Researcher: The target is a DUF1491 family protein from Acetobacteraceae: MTEARLKTGLWARALMRLVQGQGHGAMLLKKGDEDAGALLIVLTDRQNQLVVLRVAALGQGWERLPMDDASALDAYLERQKRYDPDLWILEFTVHDVAEPIETILPGRMA

The starting binder is an antibody Fv: VH: QVQLQESGPGLVKPSQTLSLTCSFSGFLFSSNREIIGWIRQPSGKGLEWLAHISSKDVKDYNPSLKSRLTISKDTSKNQVSLKITSVTAADTAVYFCAHDDTFYFALEYWGQGTLVTVSS VL: DIQMTQSTSSLSASVGDRVTITCRASQSVHKFLNWYQQKPGKAVKLLIYYSSKLQSGVPSRFSGSGSGTDYTLTISSLQQEDFATYFCQQGFYVDLTFGQGTKLEIK

Predicted starting complex, target first:
Amino acid sequence: MTEARLKTGLWARALMRLVQGQGHGAMLLKKGDEDAGALLIVLTDRQNQLVVLRVAALGQGWERLPMDDASALDAYLERQKRYDPDLWILEFTVHDVAEPIETILPGRMA
Amino acid sequence: QVQLQESGPGLVKPSQTLSLTCSFSGFLFSSNREIIGWIRQPSGKGLEWLAHISSKDVKDYNPSLKSRLTISKDTSKNQVSLKITSVTAADTAVYFCAHDDTFYFALEYWGQGTLVTVSS
Amino acid sequence: DIQMTQSTSSLSASVGDRVTITCRASQSVHKFLNWYQQKPGKAVKLLIYYSSKLQSGVPSRFSGSGSGTDYTLTISSLQQEDFATYFCQQGFYVDLTFGQGTKLEIK
Repeated sequence: MTEARLKTGLWARALMRLVQGQGHGAMLLKKGDEDAGALLIVLTDRQNQLVVLRVAALGQGWERLPMDDASALDAYLERQKRYDPDLWILEFTVHDVAEPIETILPGRMA
Repeated sequence: QVQLQESGPGLVKPSQTLSLTCSFSGFLFSSNREIIGWIRQPSGKGLEWLAHISSKDVKDYNPSLKSRLTISKDTSKNQVSLKITSVTAADTAVYFCAHDDTFYFALEYWGQGTLVTVSS
Repeated sequence: DIQMTQSTSSLSASVGDRVTITCRASQSVHKFLNWYQQKPGKAVKLLIYYSSKLQSGVPSRFSGSGSGTDYTLTISSLQQEDFATYFCQQGFYVDLTFGQGTKLEIK
């Protein structure tokens, strides 16, 4: 059974608009496949703390990968892009990555 | 449920090519983030990663063995294959295939392994 | 080449003991450190991923910790079924590498 879902380009832009409406920065780091691409979110703050968000394994909610530093993040993202050319990468600049912005981020399902 | 099963020749003579097949079920191997890899273990020794392949045909090989290894897939048959050329006694091992979804490069599902012996 | 070293190849313990197994990487693996259990005749089982995340279906007596180059697997109260060989593996660098293994035996 095929579930209805948002095209990834629409979902990514909706997330960026939501985050910007909350007063946070949002930037597109890599455009992926508009229809079915996967999505990663990089969170950063003034203290240069870095977290990667991914959709949790069952498609509900978000999972955090705290990153040690910018070098580790860059290596990780380059490897992800190598395996998944359809990947979207967004960057949200928030006040404090410890506050879980992902609780207000809508899932992909329509 | 995700399952993987290795098959191989059991016995191979030195200098020949070793061919292994991983048959899988419980997933389609269609996500860009899915990887199937090959790992081997000589008797009483540790685990050695050999190669992996993604659903988009992205391949990585153990650099010490790269010249002898070829990994390929046939998604219509739900199979991933590994060939090792010019085998020697050092290639005697249990060979495993395993599945990963690339976020952690953790091998979350493993087959039971198949023993391959290289002997005259 | 990232070398993963498990300094203890064999370890004896009793049921109920707290057991700690260590793994050292030759350079930082940035918490991309996974732990596996291997028993004869059974498929290899993932226990811990990303240094400390517990795999689904693994008992809570298993835990992992560490960062940088130094990582540990802990079994808080050893059970009879926990006697096995344990491997660490780094997943940060493309060339996936494993520790040599630590065999946990009954004292």

Where do they meet?

Modeller: The antibody covers a target helix bearing Tyr76, Arg79, Arg82 and Tyr83, strands bearing Leu40, Arg54 and Leu65, and nearby acidic loops. Antibody residues are marked HC or LC for heavy or light chain; unmarked residues are the target's. Numbering is sequential along each chain. Structures and outcomes are computed, not measured, with binding judged from each variant's predicted interface. Each trial alters the template, the best design so far.

Researcher: What does HC D60S do?

Modeller: HC Asp60 forms a salt bridge with Arg82 and a hydrogen bond with Tyr83. Serine is strongly disfavored by the calculation. The complex cannot be placed reliably, so losing the charge pair is only a plausible explanation.

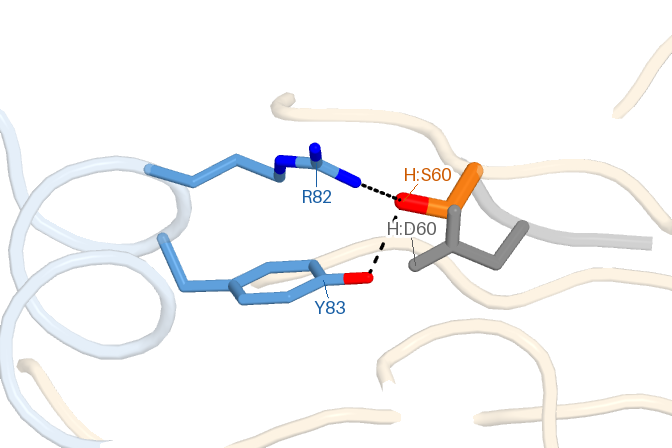
HC D60S beside Arg82 and Tyr83, with the old side chain gray, the new one orange and target residues blue. The close-ups each come from a single predicted structure, whose polar contacts are dashed; the description keeps to bonds found in a majority of the models.

Researcher: And HC I35M + HC F105E?

Modeller: Both original residues rest against Tyr83, and HC Phe105 also meets Arg79. The pair outperforms in silico and becomes the template. HC Met35 still touches Tyr83, while HC Glu105 forms a salt bridge with Arg79. Elsewhere, HC Lys56 pairs with Asp86, HC Arg33 approaches Arg54, and some polar contacts disappear. Complementing Arg79's charge may help, but neither change is tested alone.

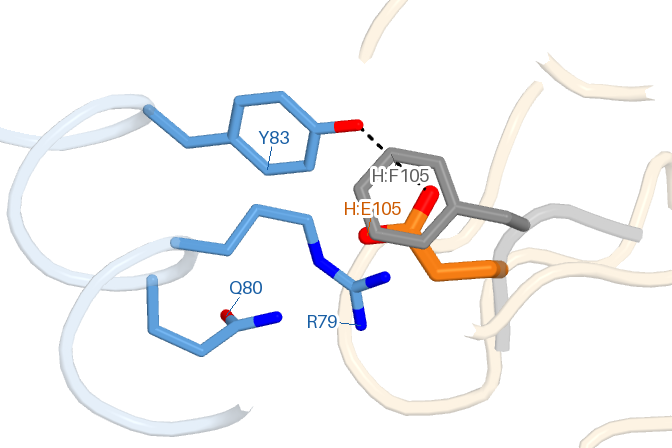
HC F105E with target Arg79, Gln80 and Tyr83.

Researcher: What about HC Y104F?

Modeller: HC Tyr104 lies against Leu65. Predicted binding is essentially unchanged, so the template stays. Phenylalanine keeps that contact and also touches Arg54, suggesting the hydroxyl contributes little.

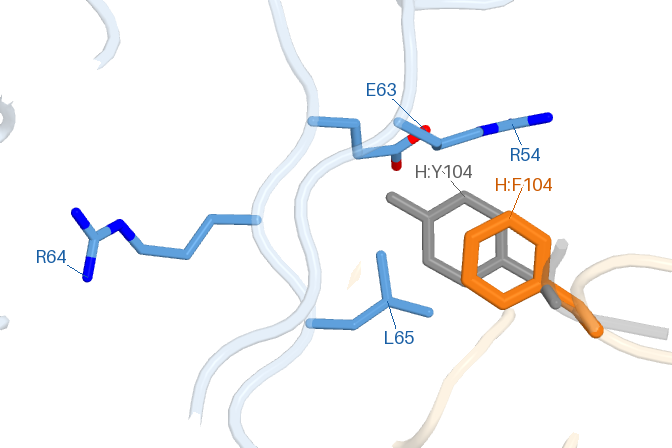
HC Y104F with target Arg54, Glu63 and Leu65.

Researcher: How does LC F32M fare?

Modeller: LC Phe32 nestles against Leu65, Met67 and Tyr76. The modelled interaction gets weaker, and the change is dropped. Methionine retains only Tyr76; a flexible chain probably covers this hydrophobic patch less well than a broad ring.

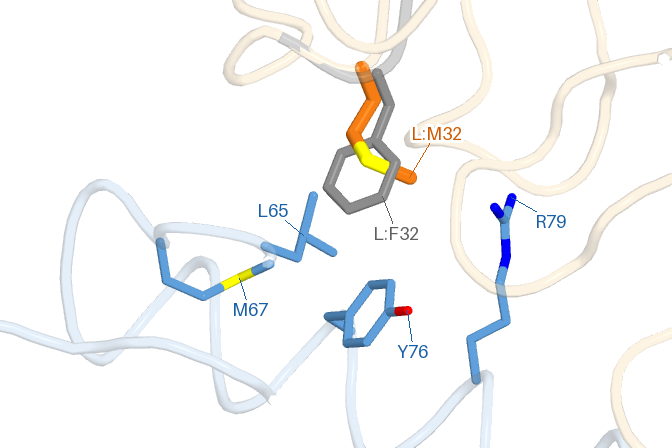
LC F32M with target Leu65, Met67 and Tyr76.

Researcher: What happens with HC N32Y + LC K31H?

Modeller: HC Asn32 touches and hydrogen-bonds to Asp84, while LC Lys31 grazes Asp68. The calculation shows no clear preference, and neither is kept. The tyrosine lies against Ala38, Asp84 and Leu87, and the histidine hydrogen-bonds to Asp68. These gains may merely offset the lost bond to Asp84.

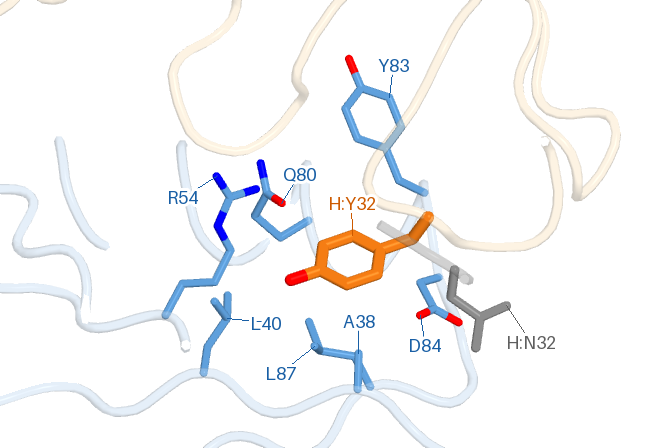
HC N32Y with target Ala38, Asp84 and Leu87.

Researcher: And HC H52Y + LC Y93Q?

Modeller: In the template, HC His52 only brushes Tyr83, as LC Tyr93 does Arg79. This variant underperforms badly in silico and is discarded. The new tyrosine remains marginal, and the glutamine has no stable contact. HC Thr102 loses its backbone hydrogen bond to Gln80, though other bonds form. The contacts do not explain so large a drop, and either change could be responsible.

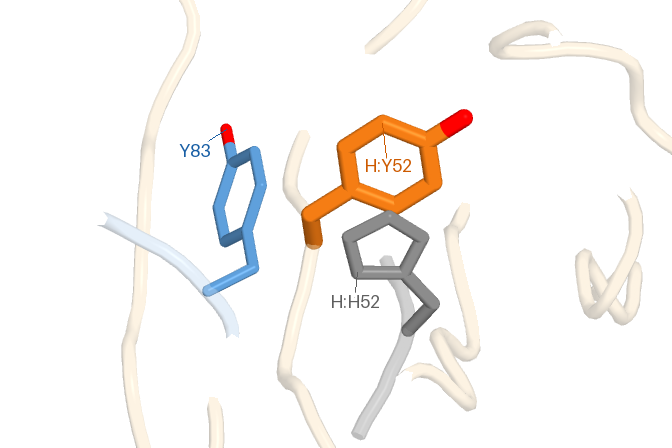
HC H52Y with target Tyr83.

Researcher: What does LC F92W do?

Modeller: LC Phe92 covers Ala72 and Ala75, and its backbone hydrogen-bonds to Arg79. The modelled interaction holds level, leaving the template as it is. Tryptophan keeps those contacts and adds Met67 and Tyr76, but LC Phe32 loses Met67. Packing may be redistributed more than increased.

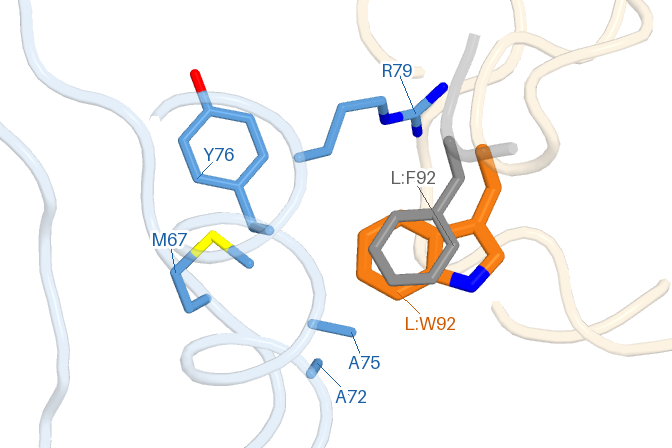
LC F92W with target Met67, Ala72, Ala75 and Tyr76.

Researcher: How about HC S31L?

Modeller: HC Ser31 has no consistent contact with the target. Leucine is favored by the calculation and joins the template. It has no consistent contact either, but LC Lys31 regains a salt bridge with Asp68, and HC Arg33 no longer presses against Arg54. Less repulsion between the arginines might contribute, although any such effect is indirect and uncertain.

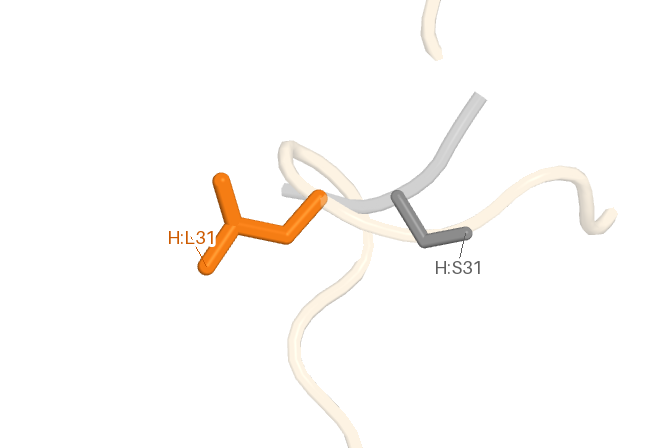
HC S31L, with no target residue near enough to draw.

Researcher: What comes of HC V58I + HC Y104F?

Modeller: HC Val58 touches Arg82 and Tyr83, and HC Tyr104 touches Leu65. The pair roughly ties with the template in silico and is not retained. Isoleucine keeps only Tyr83, while phenylalanine keeps Leu65. These conservative changes seem to preserve enough packing.

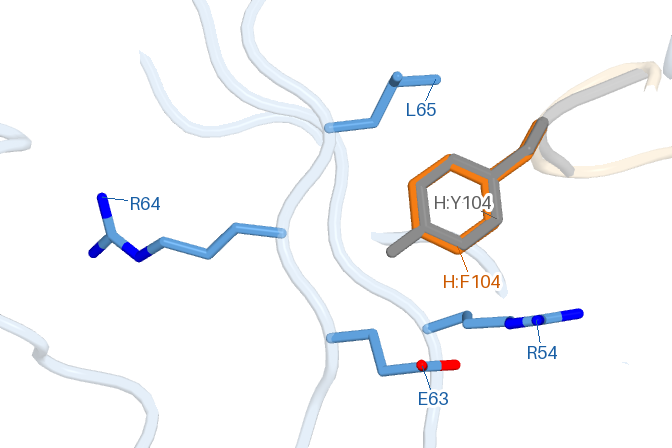
HC Y104F with target Arg54, Glu63 and Leu65.

Researcher: And HC D60S + LC G91D?

Modeller: HC Asp60 pairs with Arg82, and the LC Gly91 backbone hydrogen-bonds to Arg79. The calculation disfavors the combination, so both originals stay. Serine offers Arg82 a hydrogen bond in place of the salt bridge, while LC Asp91 loses the backbone bond and hardly reaches Arg79. HC Glu105 also loses its packing against Arg79. A looser hold on both arginines is a likely cause, though this trial cannot apportion the effect.

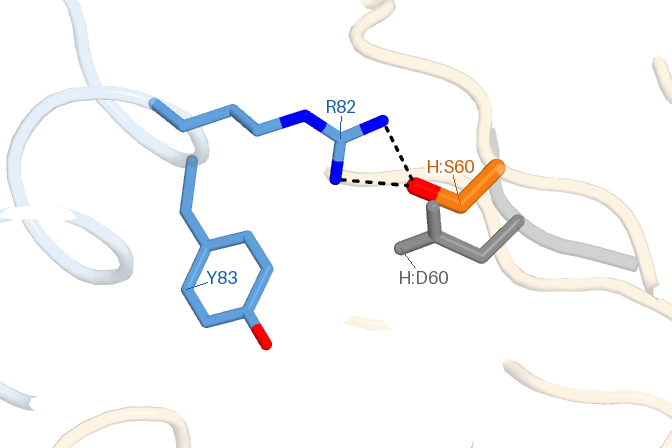
HC D60S with target Arg82 and Tyr83.

Researcher: What does LC F92W do on the present template?

Modeller: LC Phe92 still meets Ala72, Ala75 and, through its backbone, Arg79. Predicted binding again stays about the same, and phenylalanine remains. Tryptophan gains Met67 and Tyr76 but gives up Ala75, and LC Phe32 again loses Met67. The two rings may compete for that surface.

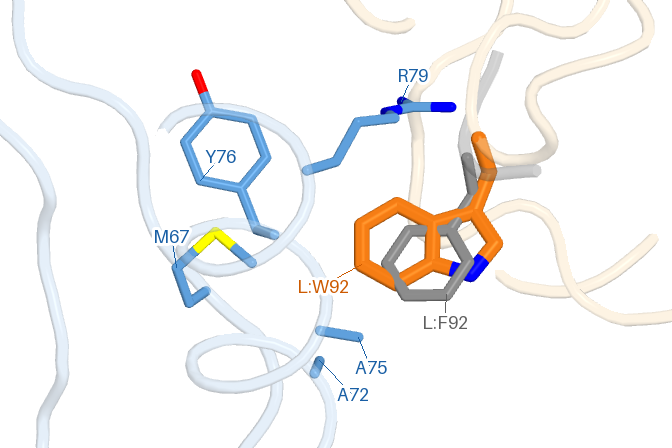
LC F92W with target Met67, Ala72, Ala75 and Tyr76.

Researcher: What about HC E108A?

Modeller: HC Glu108 makes no lasting target contact. The calculation is indifferent, and the change is left out. Alanine makes none either, so this charge appears unimportant to the interface.

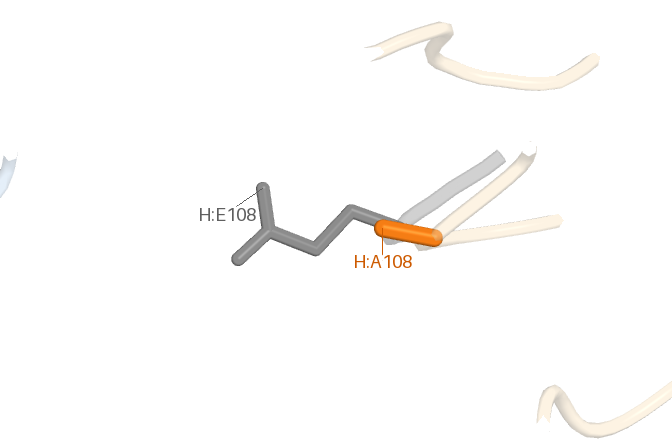
HC E108A, with no target residue near enough to draw.

Researcher: How does HC R33A + HC V58G fare?

Modeller: HC Arg33 lies against Ala38, Asp84 and Leu87, hydrogen-bonds to Gln80 and forms a salt bridge with Asp84. HC Val58 touches Arg82 and Tyr83. The result is about even in silico, so the template stands. Alanine meets Tyr83 and Asp84, while glycine only skims the valine's partners. New contacts from HC His52 and HC Ser54 to Tyr83, and from HC Tyr104 to Glu63, may compensate.

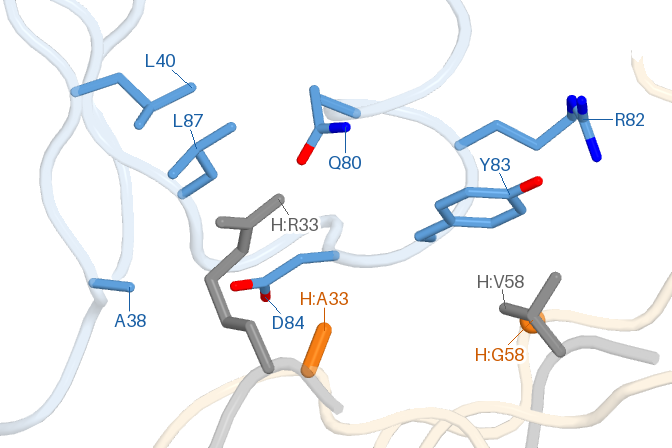
HC R33A + HC V58G with target Gln80, Arg82, Tyr83 and Asp84.

Researcher: And LC F32M on this template?

Modeller: LC Phe32 still spans Leu65, Met67 and Tyr76. Methionine underperforms in silico again and is set aside. It reaches only Tyr76, and although HC Glu105 gains a hydrogen bond to Tyr83, LC Lys31 loses its salt bridge. The same result on two templates suggests the ring's coverage matters.

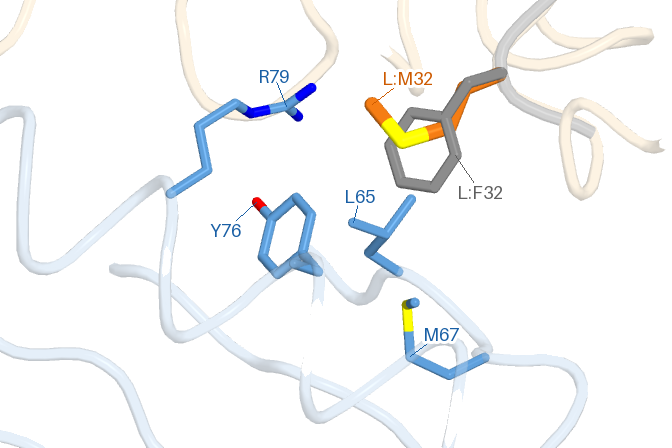
LC F32M with target Leu65, Met67 and Tyr76.

Researcher: What does HC R33F do?

Modeller: HC Arg33 has its polar links to Gln80 and Asp84, and also touches Ala38 and Leu87. The modelled interaction gets stronger, and the change enters the template. Phenylalanine gives up those polar links and settles against Ala38, Leu40 and Arg54, while HC Glu105 gains a hydrogen bond to Tyr83. A neutral ring probably suits this spot because it can cover hydrophobic side chains and sit beside Arg54 without repulsion.

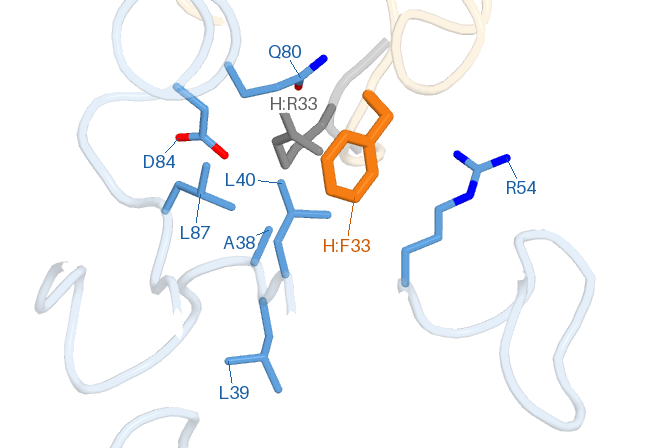
HC R33F with target Ala38, Leu40, Arg54 and Asp84.

Researcher: Which design is best overall?

Modeller: The one carrying HC S31L + HC R33F + HC I35M + HC F105E, which far outperforms the start in silico and has a confidently predicted interface: VH: QVQLQESGPGLVKPSQTLSLTCSFSGFLFSLNFEMIGWIRQPSGKGLEWLAHISSKDVKDYNPSLKSRLTISKDTSKNQVSLKITSVTAADTAVYFCAHDDTFYEALEYWGQGTLVTVSS VL: DIQMTQSTSSLSASVGDRVTITCRASQSVHKFLNWYQQKPGKAVKLLIYYSSKLQSGVPSRFSGSGSGTDYTLTISSLQQEDFATYFCQQGFYVDLTFGQGTKLEIK

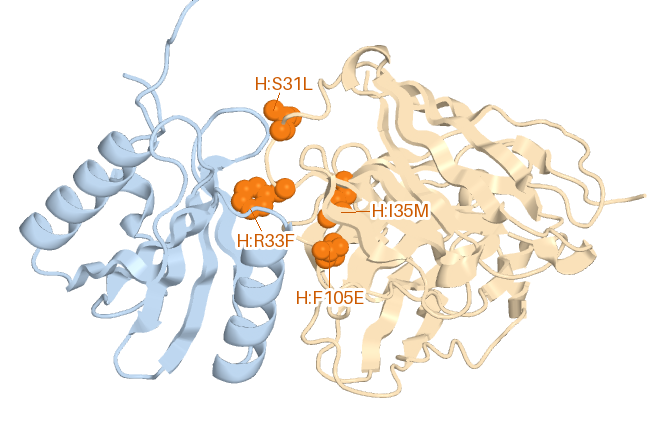
The whole final complex, with the target pale blue, the binder pale orange and side chains that differ from the start as orange spheres.

Researcher: What does this target want from a binder?

Modeller: The predictions favor acidic partners for the helix's arginines: HC Asp60 for Arg82 and probably HC Glu105 for Arg79, though the latter is seen only together with HC Met35, which rests on Tyr83. They also favor aromatic rings on the hydrophobic patches, with HC Phe33 at Ala38 and Leu40, and LC Phe32 across Leu65, Met67 and Tyr76. HC Phe103 lies broadly over the strands but is never varied, and HC Leu31 helps without a clear contact explanation.

The calculations argue against serine at HC 60, methionine at LC 32, and the pairs HC H52Y + LC Y93Q and HC D60S + LC G91D. Extra bulk at LC 92 brings no predicted gain, so matching each patch's chemistry appears more useful than simply adding contacts.